Biochemist: The target is a putative gamma-glutamylcyclotransferase from Pseudomonadota.

Target sequence: MDHCFTYGSLMCEDIFTAVTGLVLRPEAAVLEGYARHPVIGTDYPGVRRRDGARVPGRLYRNVSPAGVAYLDRFEGDEYRRERLEVTLCDGHTVAAWVYVFDTAQGHRLDAGPWDFEHFLREGKARFLLRHPPAPL

Starting binder sequence: MEKLLKIFKSPELKIIIKIFSFIAKKIVKKARKNPEFAKKNEETLIKIARYSAQIEVLIFLIKESGDNSEEDKKLIKEFEKYKKELKEELLKLN

In silico complex, binder last:
């Protein structure tokens, strides 16, 4: 059973469960050494290595192998799944899968920060309309 | 974007969602009563859990992108019923 760190749309529990079929309670965590940026022309983000930066996110513990397979399909070829350490609120670190944006596609990341609160207010509905519950 | 929401509110899709939710609920109830059936159909039960969460996402979309009409309110209430019943059955499975 593996942990998954999320930093974009999957921070939303409803989206996470719609993708994986798992009902898991996430917890706050931070990915050190990476920066989170918008993917140009979309409502979702990618992370790339950036010394001194940090990415706030949510950790889902004990994601089943089937759940990871569904996540791989959802993330597609824009991301690479890497095993990285993330820091919990109590300062402990745990290893977790992280979907890091493909470095070959790095030109597709905007320079500014990706704002999760803005996503919740403005981008989530648009994102879900572009990625409707499938297959329905 | 409004085109996709219009499709989700169509009479055809509403009927499909009603039927799928009914069938999914029956499958989960059978799995609760029959451990061998549950084990044999584990992948199907995972897909049903995903479907249940997708109904919740659909409710969110109607609330956020709809026009708050009486038709929208009735649709939301109906879908919330299907989602609630299915989720309750899924929680009892383990």
């Amino acid at each position: 059973m593996d942990h998954c760190f999320t930093y974009g749309s999957l921070m939303c529990e409803d989206i996470f469960t719609a993708v994986t079929g798992l009902v898991l309670r996430p917890e706050a965590a931070v990915l050190e050494g990476y920066a989170r940026h918008p993917v140009i022309g979309t409502d979702y983000p990618g992370v790339r290595r950036r010394d001194g930066a940090r990415v706030p996110g949510r950790l889902y513990r004990n994601v089943s192998p089937a759940g990871v397979a569904y996540l791989d399909r959802f993330e597609g070829d824009e991301y690479r799944r890497e095993r990285l350490e993330v820091t919990l609120c109590d300062g402990h670190t745990v290893a977790a899968w992280v979907y890091v944006f493909d470095t070959a596609q790095g030109h597709r990341l905007d320079a500014g920060p990706w704002d999760f609160e803005h996503f919740l207010r403005e981008g989530k509905a648009r994102f879900l309309l572009r990625h409707p519950p499938a297959p329905l | 974007m409004e085109k996709l929401l219009k499709i989700f509110k169509s009479p055809e899709l509403k009927i499909i969602i009603k039927i799928f939710s009914f069938i999914a609920k029956k499958i989960v109830k059978k799995a609760r009563k029959n451990p061998e059936f549950a084990k044999k159909n584990e992948e199907t039960l995972i897909k049903i859990a995903r479907y249940s969460a997708q109904i919740e996402v659909l409710i969110f979309l109607i609330k956020e992108s709809g026009d708050n009409s009486e038709e929208d309110k009735k649709l939301i209430k109906e879908f919330e019923k299907y989602k609630k019943e299915l989720k309750e059955e899924l929680l009892k499975l383990n």

Structural biologist: Every structure here, and every gain, loss or tie, is a computational estimate rather than a measurement.

Biochemist: The first round mutates the binder's phenylalanine 8 to tyrosine, alanine 53 to proline and leucine 61 to lysine. The starting design, our template, has no reliable placement on the target, so their contacts are unknown. Will the target be bound less tightly?

Structural biologist: Yes, less tightly, by prediction. The variant finds no settled position either. Proline may disrupt the binder's third helix, but the mutations can't be judged separately.

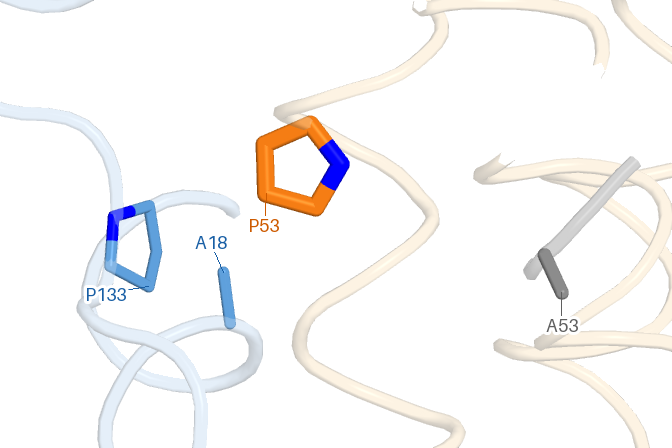
Alanine 53 to proline near target Ala18 and Pro133, old binder overlaid on the new pose, with the old side chain gray, the new orange and target residues blue. Here and below, any dashes link polar atoms that lie close in one sampled model; the text goes by what most predictions agree on, which may be fewer bonds.

Biochemist: Is a variant with tyrosine 51 to glutamate and alanine 53 to asparagine, both in that helix, a stronger binder?

Structural biologist: No, it is predicted to be weaker. Neither design docks convincingly, so contacts can't explain the difference.

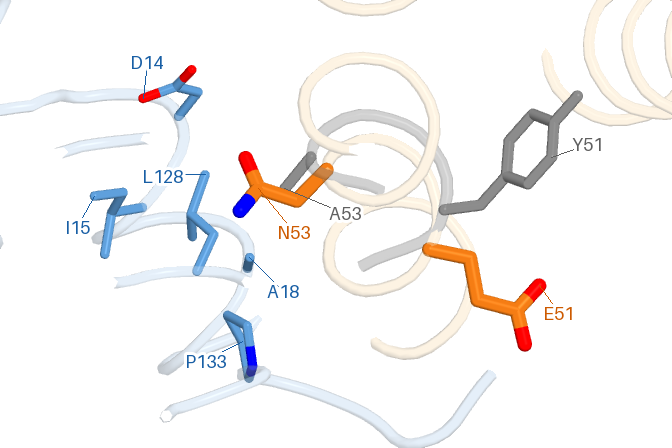
Tyrosine 51 to glutamate and alanine 53 to asparagine, overlaid near target Asp14, Ala18 and Leu128.

Biochemist: Is glutamate 64 to glutamine, further along the helix, deleterious?

Structural biologist: No, it is computed to be about neutral. Removing that charge leaves the placement uncertain, and we keep the starting template.

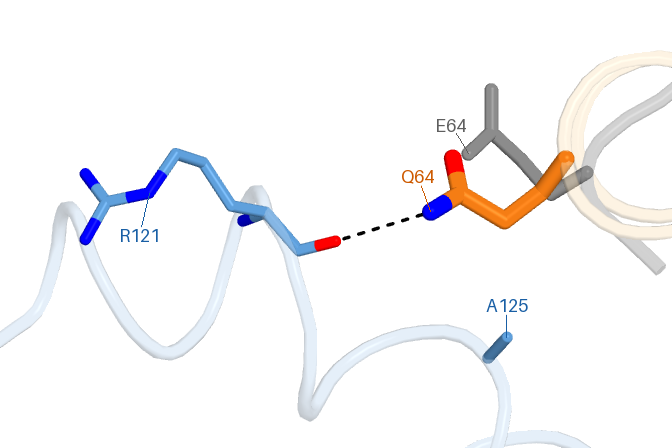
Glutamate 64 to glutamine, with target Arg121 and Ala125.

Biochemist: Is binding lost with serine 21 to threonine in the second helix, plus alanine 53 to glycine and glutamine 54 to asparagine?

Structural biologist: No, the prediction is a gain, and this becomes the template. The binder now has a defined position. Its Gly53 grazes target Asp14, Thr17 and Ala18, its Asn54 hydrogen-bonds to the Ala18 backbone, and its Thr21 makes no lasting contact. Smaller side chains may let the third helix approach, though no single mutation can take credit.

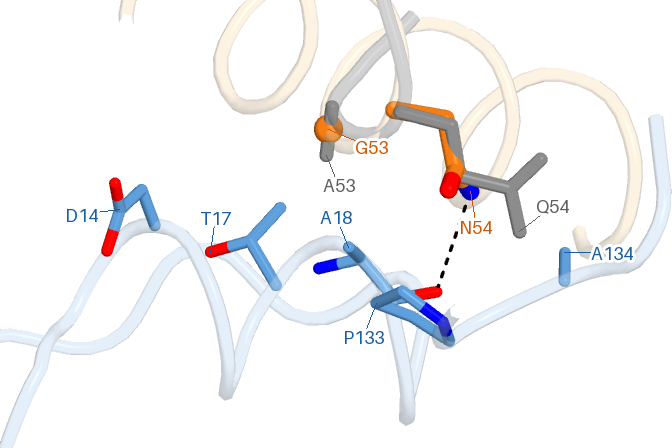
Alanine 53 to glycine and glutamine 54 to asparagine, with target Asp14, Thr17, Ala18 and Pro133.

Biochemist: Binder Leu61 now rests against target Ala125 and Leu129. Will leucine 61 to tryptophan loosen the grip?

Structural biologist: Yes, the modelled binding is far weaker, and the placement becomes unreliable. The large indole ring probably doesn't fit against that target helix as leucine does.

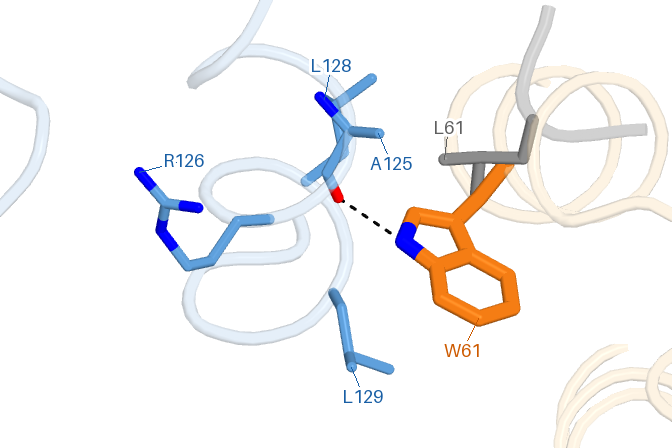
Leucine 61 to tryptophan, with target Ala125, Leu128 and Leu129.

Biochemist: Binder Gly53 only skims target Asp14, Thr17 and Ala18. Does glycine 53 to alanine make a stronger binder?

Structural biologist: No, a weaker one in the prediction, with no dependable docking. Alanine usually suits a helix, but this particular template may not accommodate the extra methyl at the interface.

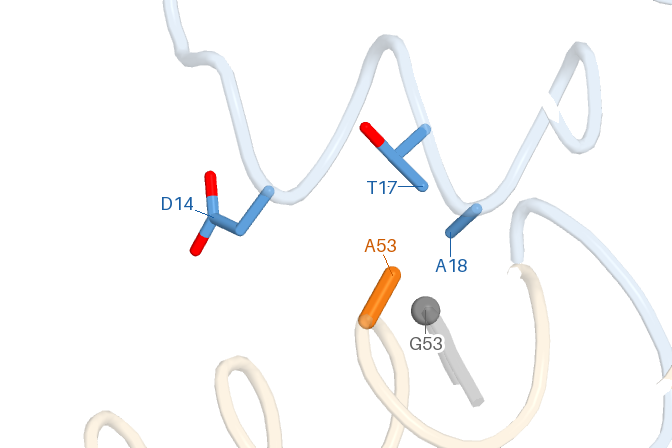
Glycine 53 to alanine, with target Asp14, Thr17 and Ala18.

Biochemist: Binder Ile46 lies against target Tyr70, and Asn54 bonds to the target's Ala18 backbone. Are isoleucine 46 to lysine and asparagine 54 to proline deleterious together?

Structural biologist: Yes, they are predicted to be, and the binder loses its defined position. Lysine brings charge to a hydrophobic contact, while proline removes a hydrogen-bonding side chain and strains the helix. Either could be responsible.

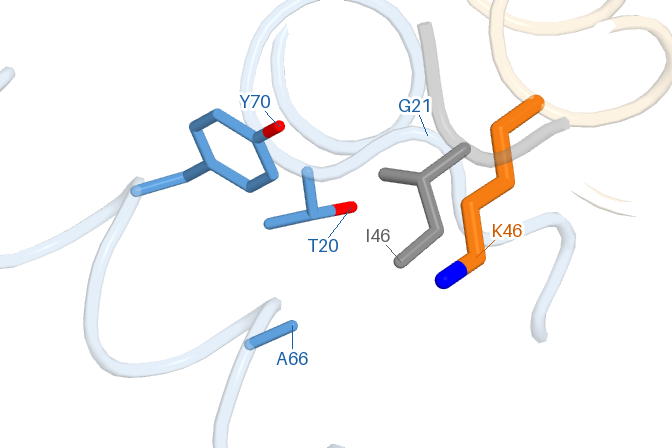
Isoleucine 46 to lysine, with target Thr20, Gly21 and Tyr70.

Biochemist: Binder Val57 touches target Asp14 and Leu128. Is binding lost with valine 57 to methionine?

Structural biologist: No, predicted binding improves, and Met57 enters the template. It keeps those partners and reaches target Ile15 and Pro133, so its long, flexible side chain probably fills space that valine leaves empty. Elsewhere, binder Phe8 meets Pro133, and binder Ile16 and Phe20 meet target Leu136, although binder Arg50 loses its hydrogen bond to the Pro133 backbone.

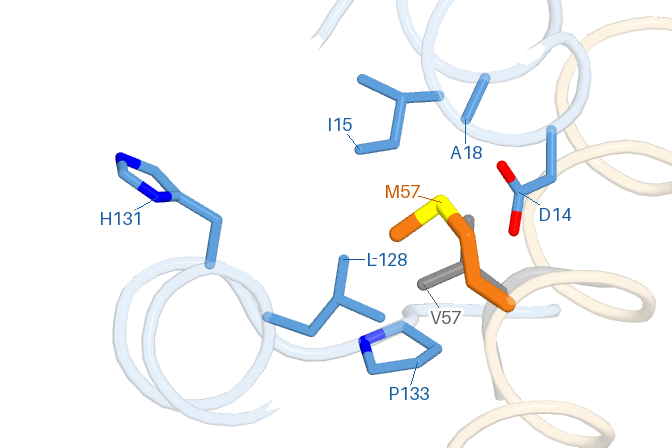
Valine 57 to methionine, with target Asp14, Ile15, Leu128 and Pro133.

Biochemist: Binder Asn54 now sits against target Pro133 and Ala134, hydrogen-bonding to the latter's backbone. Will the target be held less tightly after asparagine 54 to valine?

Structural biologist: Yes, less tightly, as modelled. Valine just brushes target Ala18, Ala134 and Leu136, and the new contacts of binder Phe8, Ile16 and Phe20 vanish. In this template, the hydrogen bond may help hold the target's tail in place.

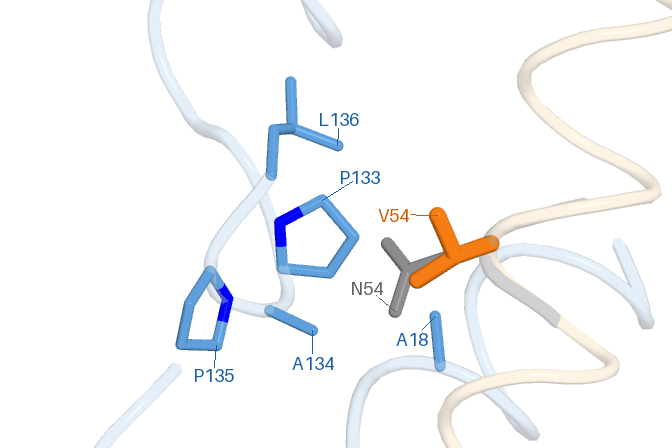
Asparagine 54 to valine, with target Ala18, Pro133, Ala134 and Leu136.

Biochemist: Binder Ile55 lightly touches target Pro135. Lys87, in the binder's fourth helix, forms a salt bridge with target Glu13 and contacts Val23. Do isoleucine 55 to histidine and lysine 87 to arginine strengthen binding?

Structural biologist: No, predicted binding is much weaker, with no trustworthy placement. Arginine preserves the charge, so its shape may matter, or histidine may disturb the binder's own packing. This round can't distinguish them.

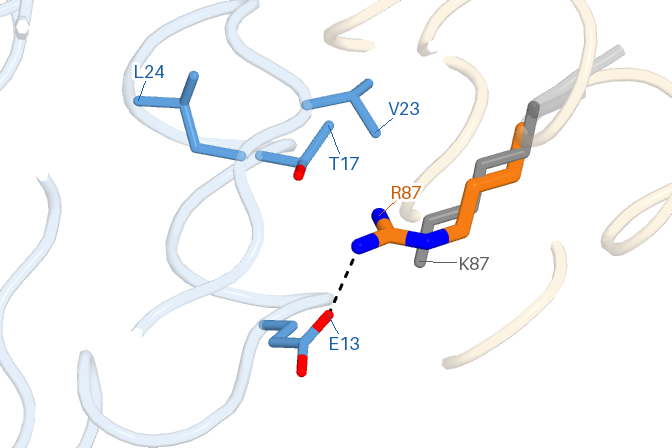
Lysine 87 to arginine, with target Glu13, Thr17 and Val23.

Biochemist: Binder Gly53 still only grazes target Asp14, Thr17 and Ala18. With Met57 present, is glycine 53 to alanine deleterious?

Structural biologist: No, this time it is computed to be advantageous, and we carry it forward. The methyl nestles against those same residues. Binder Leu91 gains target Leu24, while binder Ile16, Ile46 and Arg50 lose their contacts with target Leu136, Tyr70 and Gly21, respectively. Only Met57 distinguishes this from the earlier attempt, so it may anchor the helix in a way that lets alanine fit.

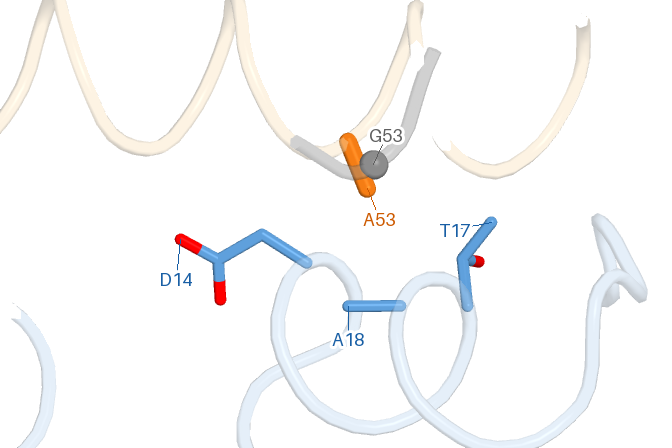
Glycine 53 to alanine in the Met57 template, with target Asp14, Thr17 and Ala18.

Biochemist: Binder Met57 spans target Asp14, Ile15, Leu128 and Pro133, and binder Leu90 touches target Val23. Is binding lost with methionine 57 to alanine and leucine 90 to glutamine?

Structural biologist: Yes, predicted binding declines sharply. Ala57 retains only Leu128, while Gln90 still meets Val23 and binder Asn94 picks up target Leu24. The space vacated by methionine is the likelier cause, though the polar glutamine may contribute.

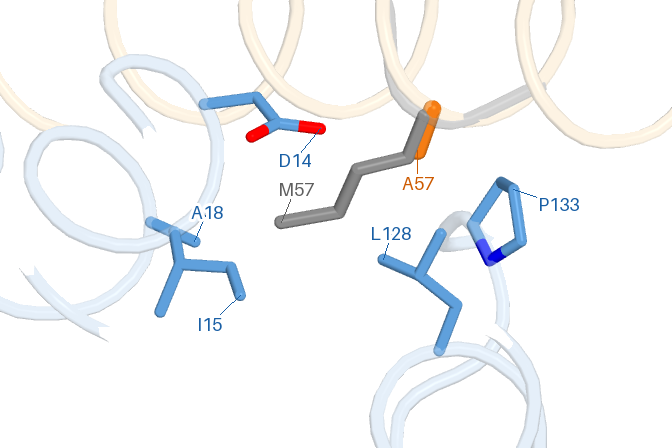
Methionine 57 to alanine, with target Asp14, Ile15, Leu128 and Pro133.

Biochemist: Binder Arg50 hydrogen-bonds to the backbone of target Ala18 and Val19 and leans on Ala18 and Tyr70. Will arginine 50 to glutamine, alanine 53 to aspartate and leucine 90 to asparagine loosen binding?

Structural biologist: Yes, greatly, in the prediction, and no stable arrangement emerges. Glutamine has less reach than arginine, aspartate would bring negative charge beside target Asp14, and asparagine is a poor partner for target Val23. Any of these could matter.

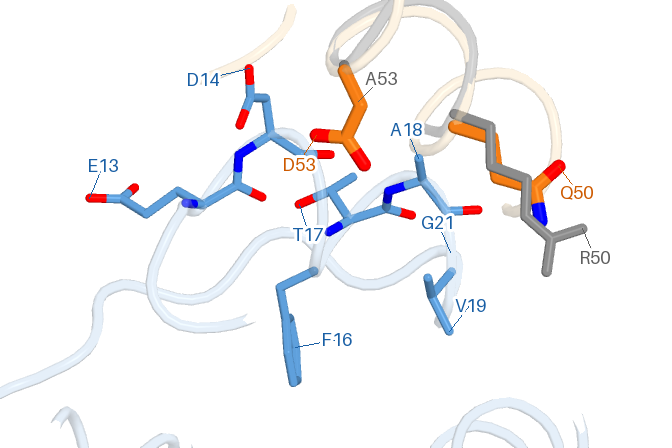
Arginine 50 to glutamine and alanine 53 to aspartate, overlaid on the template's pose near target Asp14, Ala18 and Val19.

Biochemist: Those residues keep their contacts in the template. Is a variant with arginine 50 to tyrosine and alanine 53 to tryptophan a stronger binder?

Structural biologist: No, it is expected to be far weaker, and its position is uncertain. Tyrosine probably can't reproduce arginine's backbone bonds, and tryptophan likely crowds the spot that holds a methyl, but the effects aren't separated.

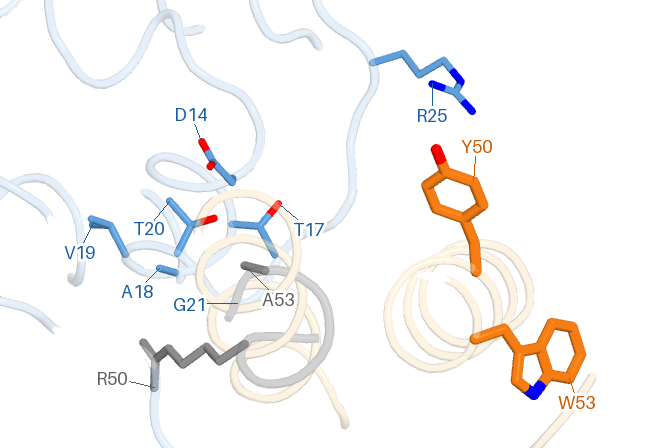
Arginine 50 to tyrosine and alanine 53 to tryptophan, overlaid on the template's pose near target Thr17, Ala18 and Val19.

Biochemist: Binder Met1 touches target Leu129, binder Leu13 has no regular partner, and binder Phe60 covers target Lys124, Ala125 and Leu128. Is it deleterious to mutate methionine 1 to phenylalanine, leucine 13 to isoleucine and phenylalanine 60 to asparagine?

Structural biologist: Yes, severely so, by prediction. Phe1 adds target Ala125 and Ile13 stays off the interface, but Asn60 only skims target Asp14 and Lys124. Losing the ring's broad hydrophobic contact is the most plausible cause, though it isn't isolated.

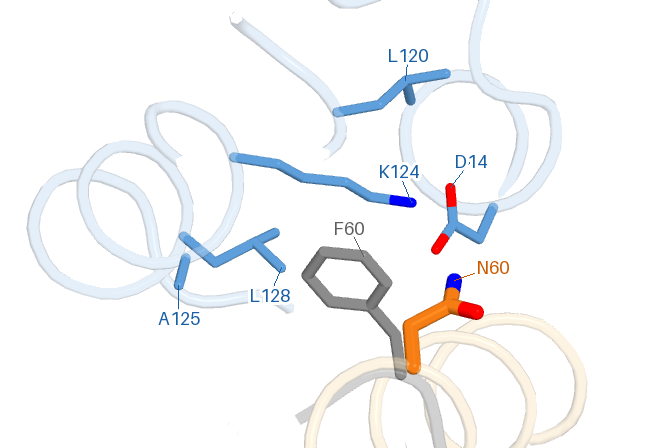
Phenylalanine 60 to asparagine, with target Asp14, Lys124, Ala125 and Leu128.

Biochemist: Binder Asn54 and Met57 both contact target Pro133. Is binding lost with asparagine 54 to alanine and methionine 57 to valine?

Structural biologist: Yes, modelled binding declines. Ala54 has no steady partner, and Val57 keeps target Asp14 and Leu128 but gives up Ile15 and Pro133. That fits the earlier suggestion that position 57 needs length, although both mutations may count.

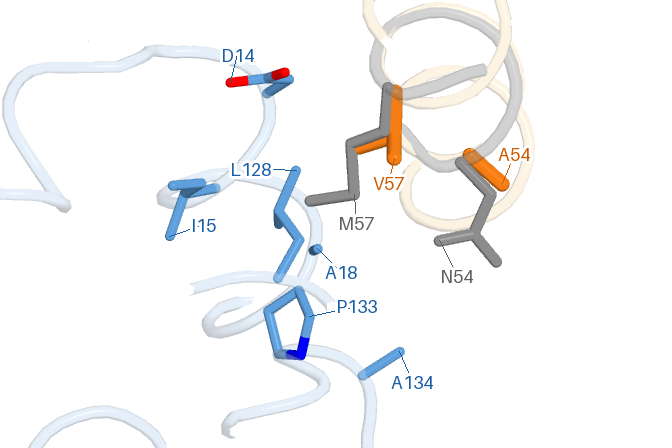
Asparagine 54 to alanine and methionine 57 to valine, with target Asp14, Ile15, Leu128 and Pro133.

Biochemist: Binder Asn54 lies against target Pro133, while Asp72, in the binder's fourth helix, has no consistent target contact. Will asparagine 54 to valine with aspartate 72 to glutamate weaken binding?

Structural biologist: No, predicted binding is tighter, and both join the template. Val54 keeps Pro133, and Glu72 stays off the interface. Since Ala53 arrived, asparagine has lacked its backbone hydrogen bond, so valine may now have less to lose than before. Glutamate could also stabilize its helix, and the contacts don't tell us which mutation helps.

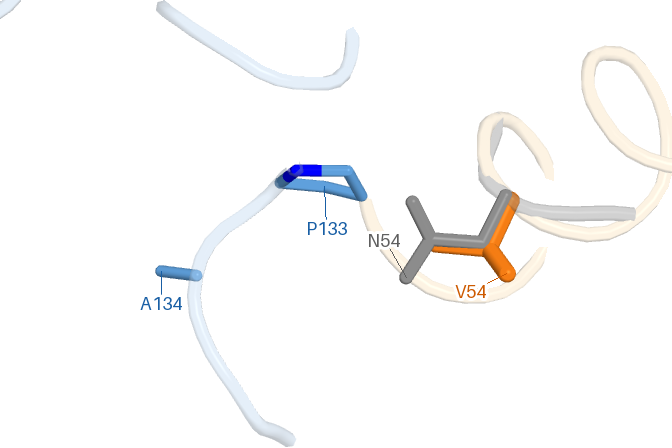
Asparagine 54 to valine, with target Pro133 and Ala134.

Biochemist: Ile19, in the binder's second helix, has no lasting contact with the target. Does isoleucine 19 to alanine make a stronger binder?

Structural biologist: No, the two are predicted to be about equivalent, and the template stays. Alanine makes no steady contact either, which may explain the tolerance. Binder Asn94 gains target Leu24, to no evident benefit.

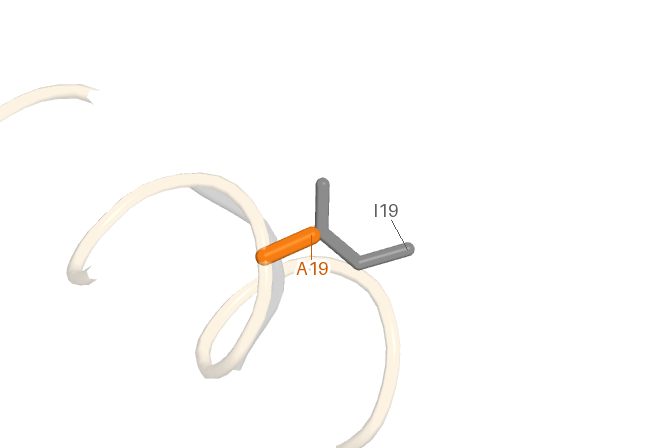
Isoleucine 19 to alanine, with no target residue close enough to draw.

Biochemist: Binder Thr21 and Phe22 also lack regular target partners. Are threonine 21 to serine and phenylalanine 22 to glutamate deleterious?

Structural biologist: Yes, predicted binding falls steeply, and the binder no longer docks reliably. Target contacts don't explain it. The mutations may disturb the packing that supports the binding helices.

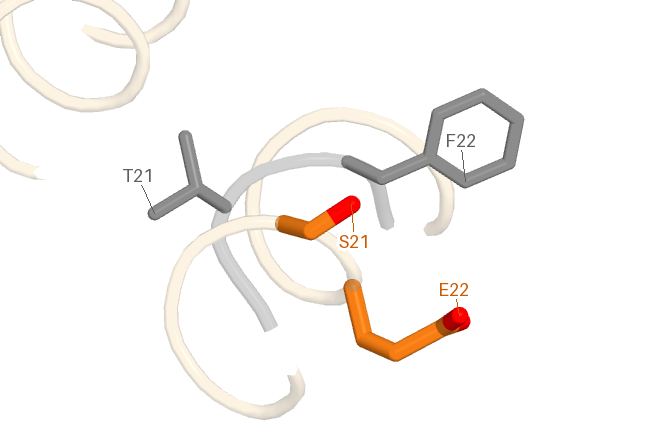
Threonine 21 to serine and phenylalanine 22 to glutamate, overlaid on the template's pose, with no target residue nearby.

Biochemist: Which design is best overall?

Structural biologist: The template from round seventeen, which is predicted to bind far better than the start, with a well-defined interface. Its net mutations are serine 21 to threonine, glutamine 54 to valine, valine 57 to methionine and aspartate 72 to glutamate.

Final binder sequence: MEKLLKIFKSPELKIIIKIFTFIAKKIVKKARKNPEFAKKNEETLIKIARYSAVIEMLIFLIKESGDNSEEEKKLIKEFEKYKKELKEELLKLN

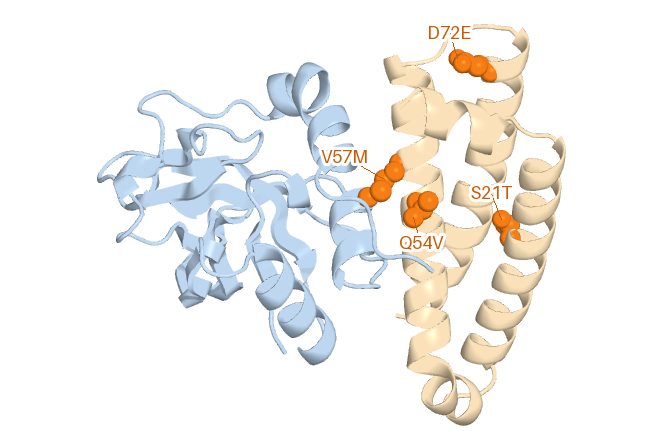
The final complex, with the target pale blue, the binder pale orange and side chains that differ from the start as orange spheres.

Biochemist: What does this target want from a binder?

Structural biologist: The predictions favor a largely hydrophobic face on the binder's third helix. Position 57 suits a long, flexible methionine reaching target Ile15, Leu128 and Pro133, with Phe60 and Leu61 covering target Ala125 and Leu128. Position 53 should stay small against target Asp14, Thr17 and Ala18, preferably alanine once Met57 is present. Position 54 depends on context, with valine against target Pro133 in the best design.

Around that face, they favor keeping Arg50 for the backbone of target Ala18 and Val19, Lys87 for target Glu13, and Leu90 and Leu91 near target Val23, though none of these is tested alone. They disfavor tryptophan at 61 and, on the evidence of combined mutations, proline in the third helix, bulk or negative charge at 53, a short side chain at 57, a small polar one at 60, and a charge at 22, even though that position has no steady contact with the target.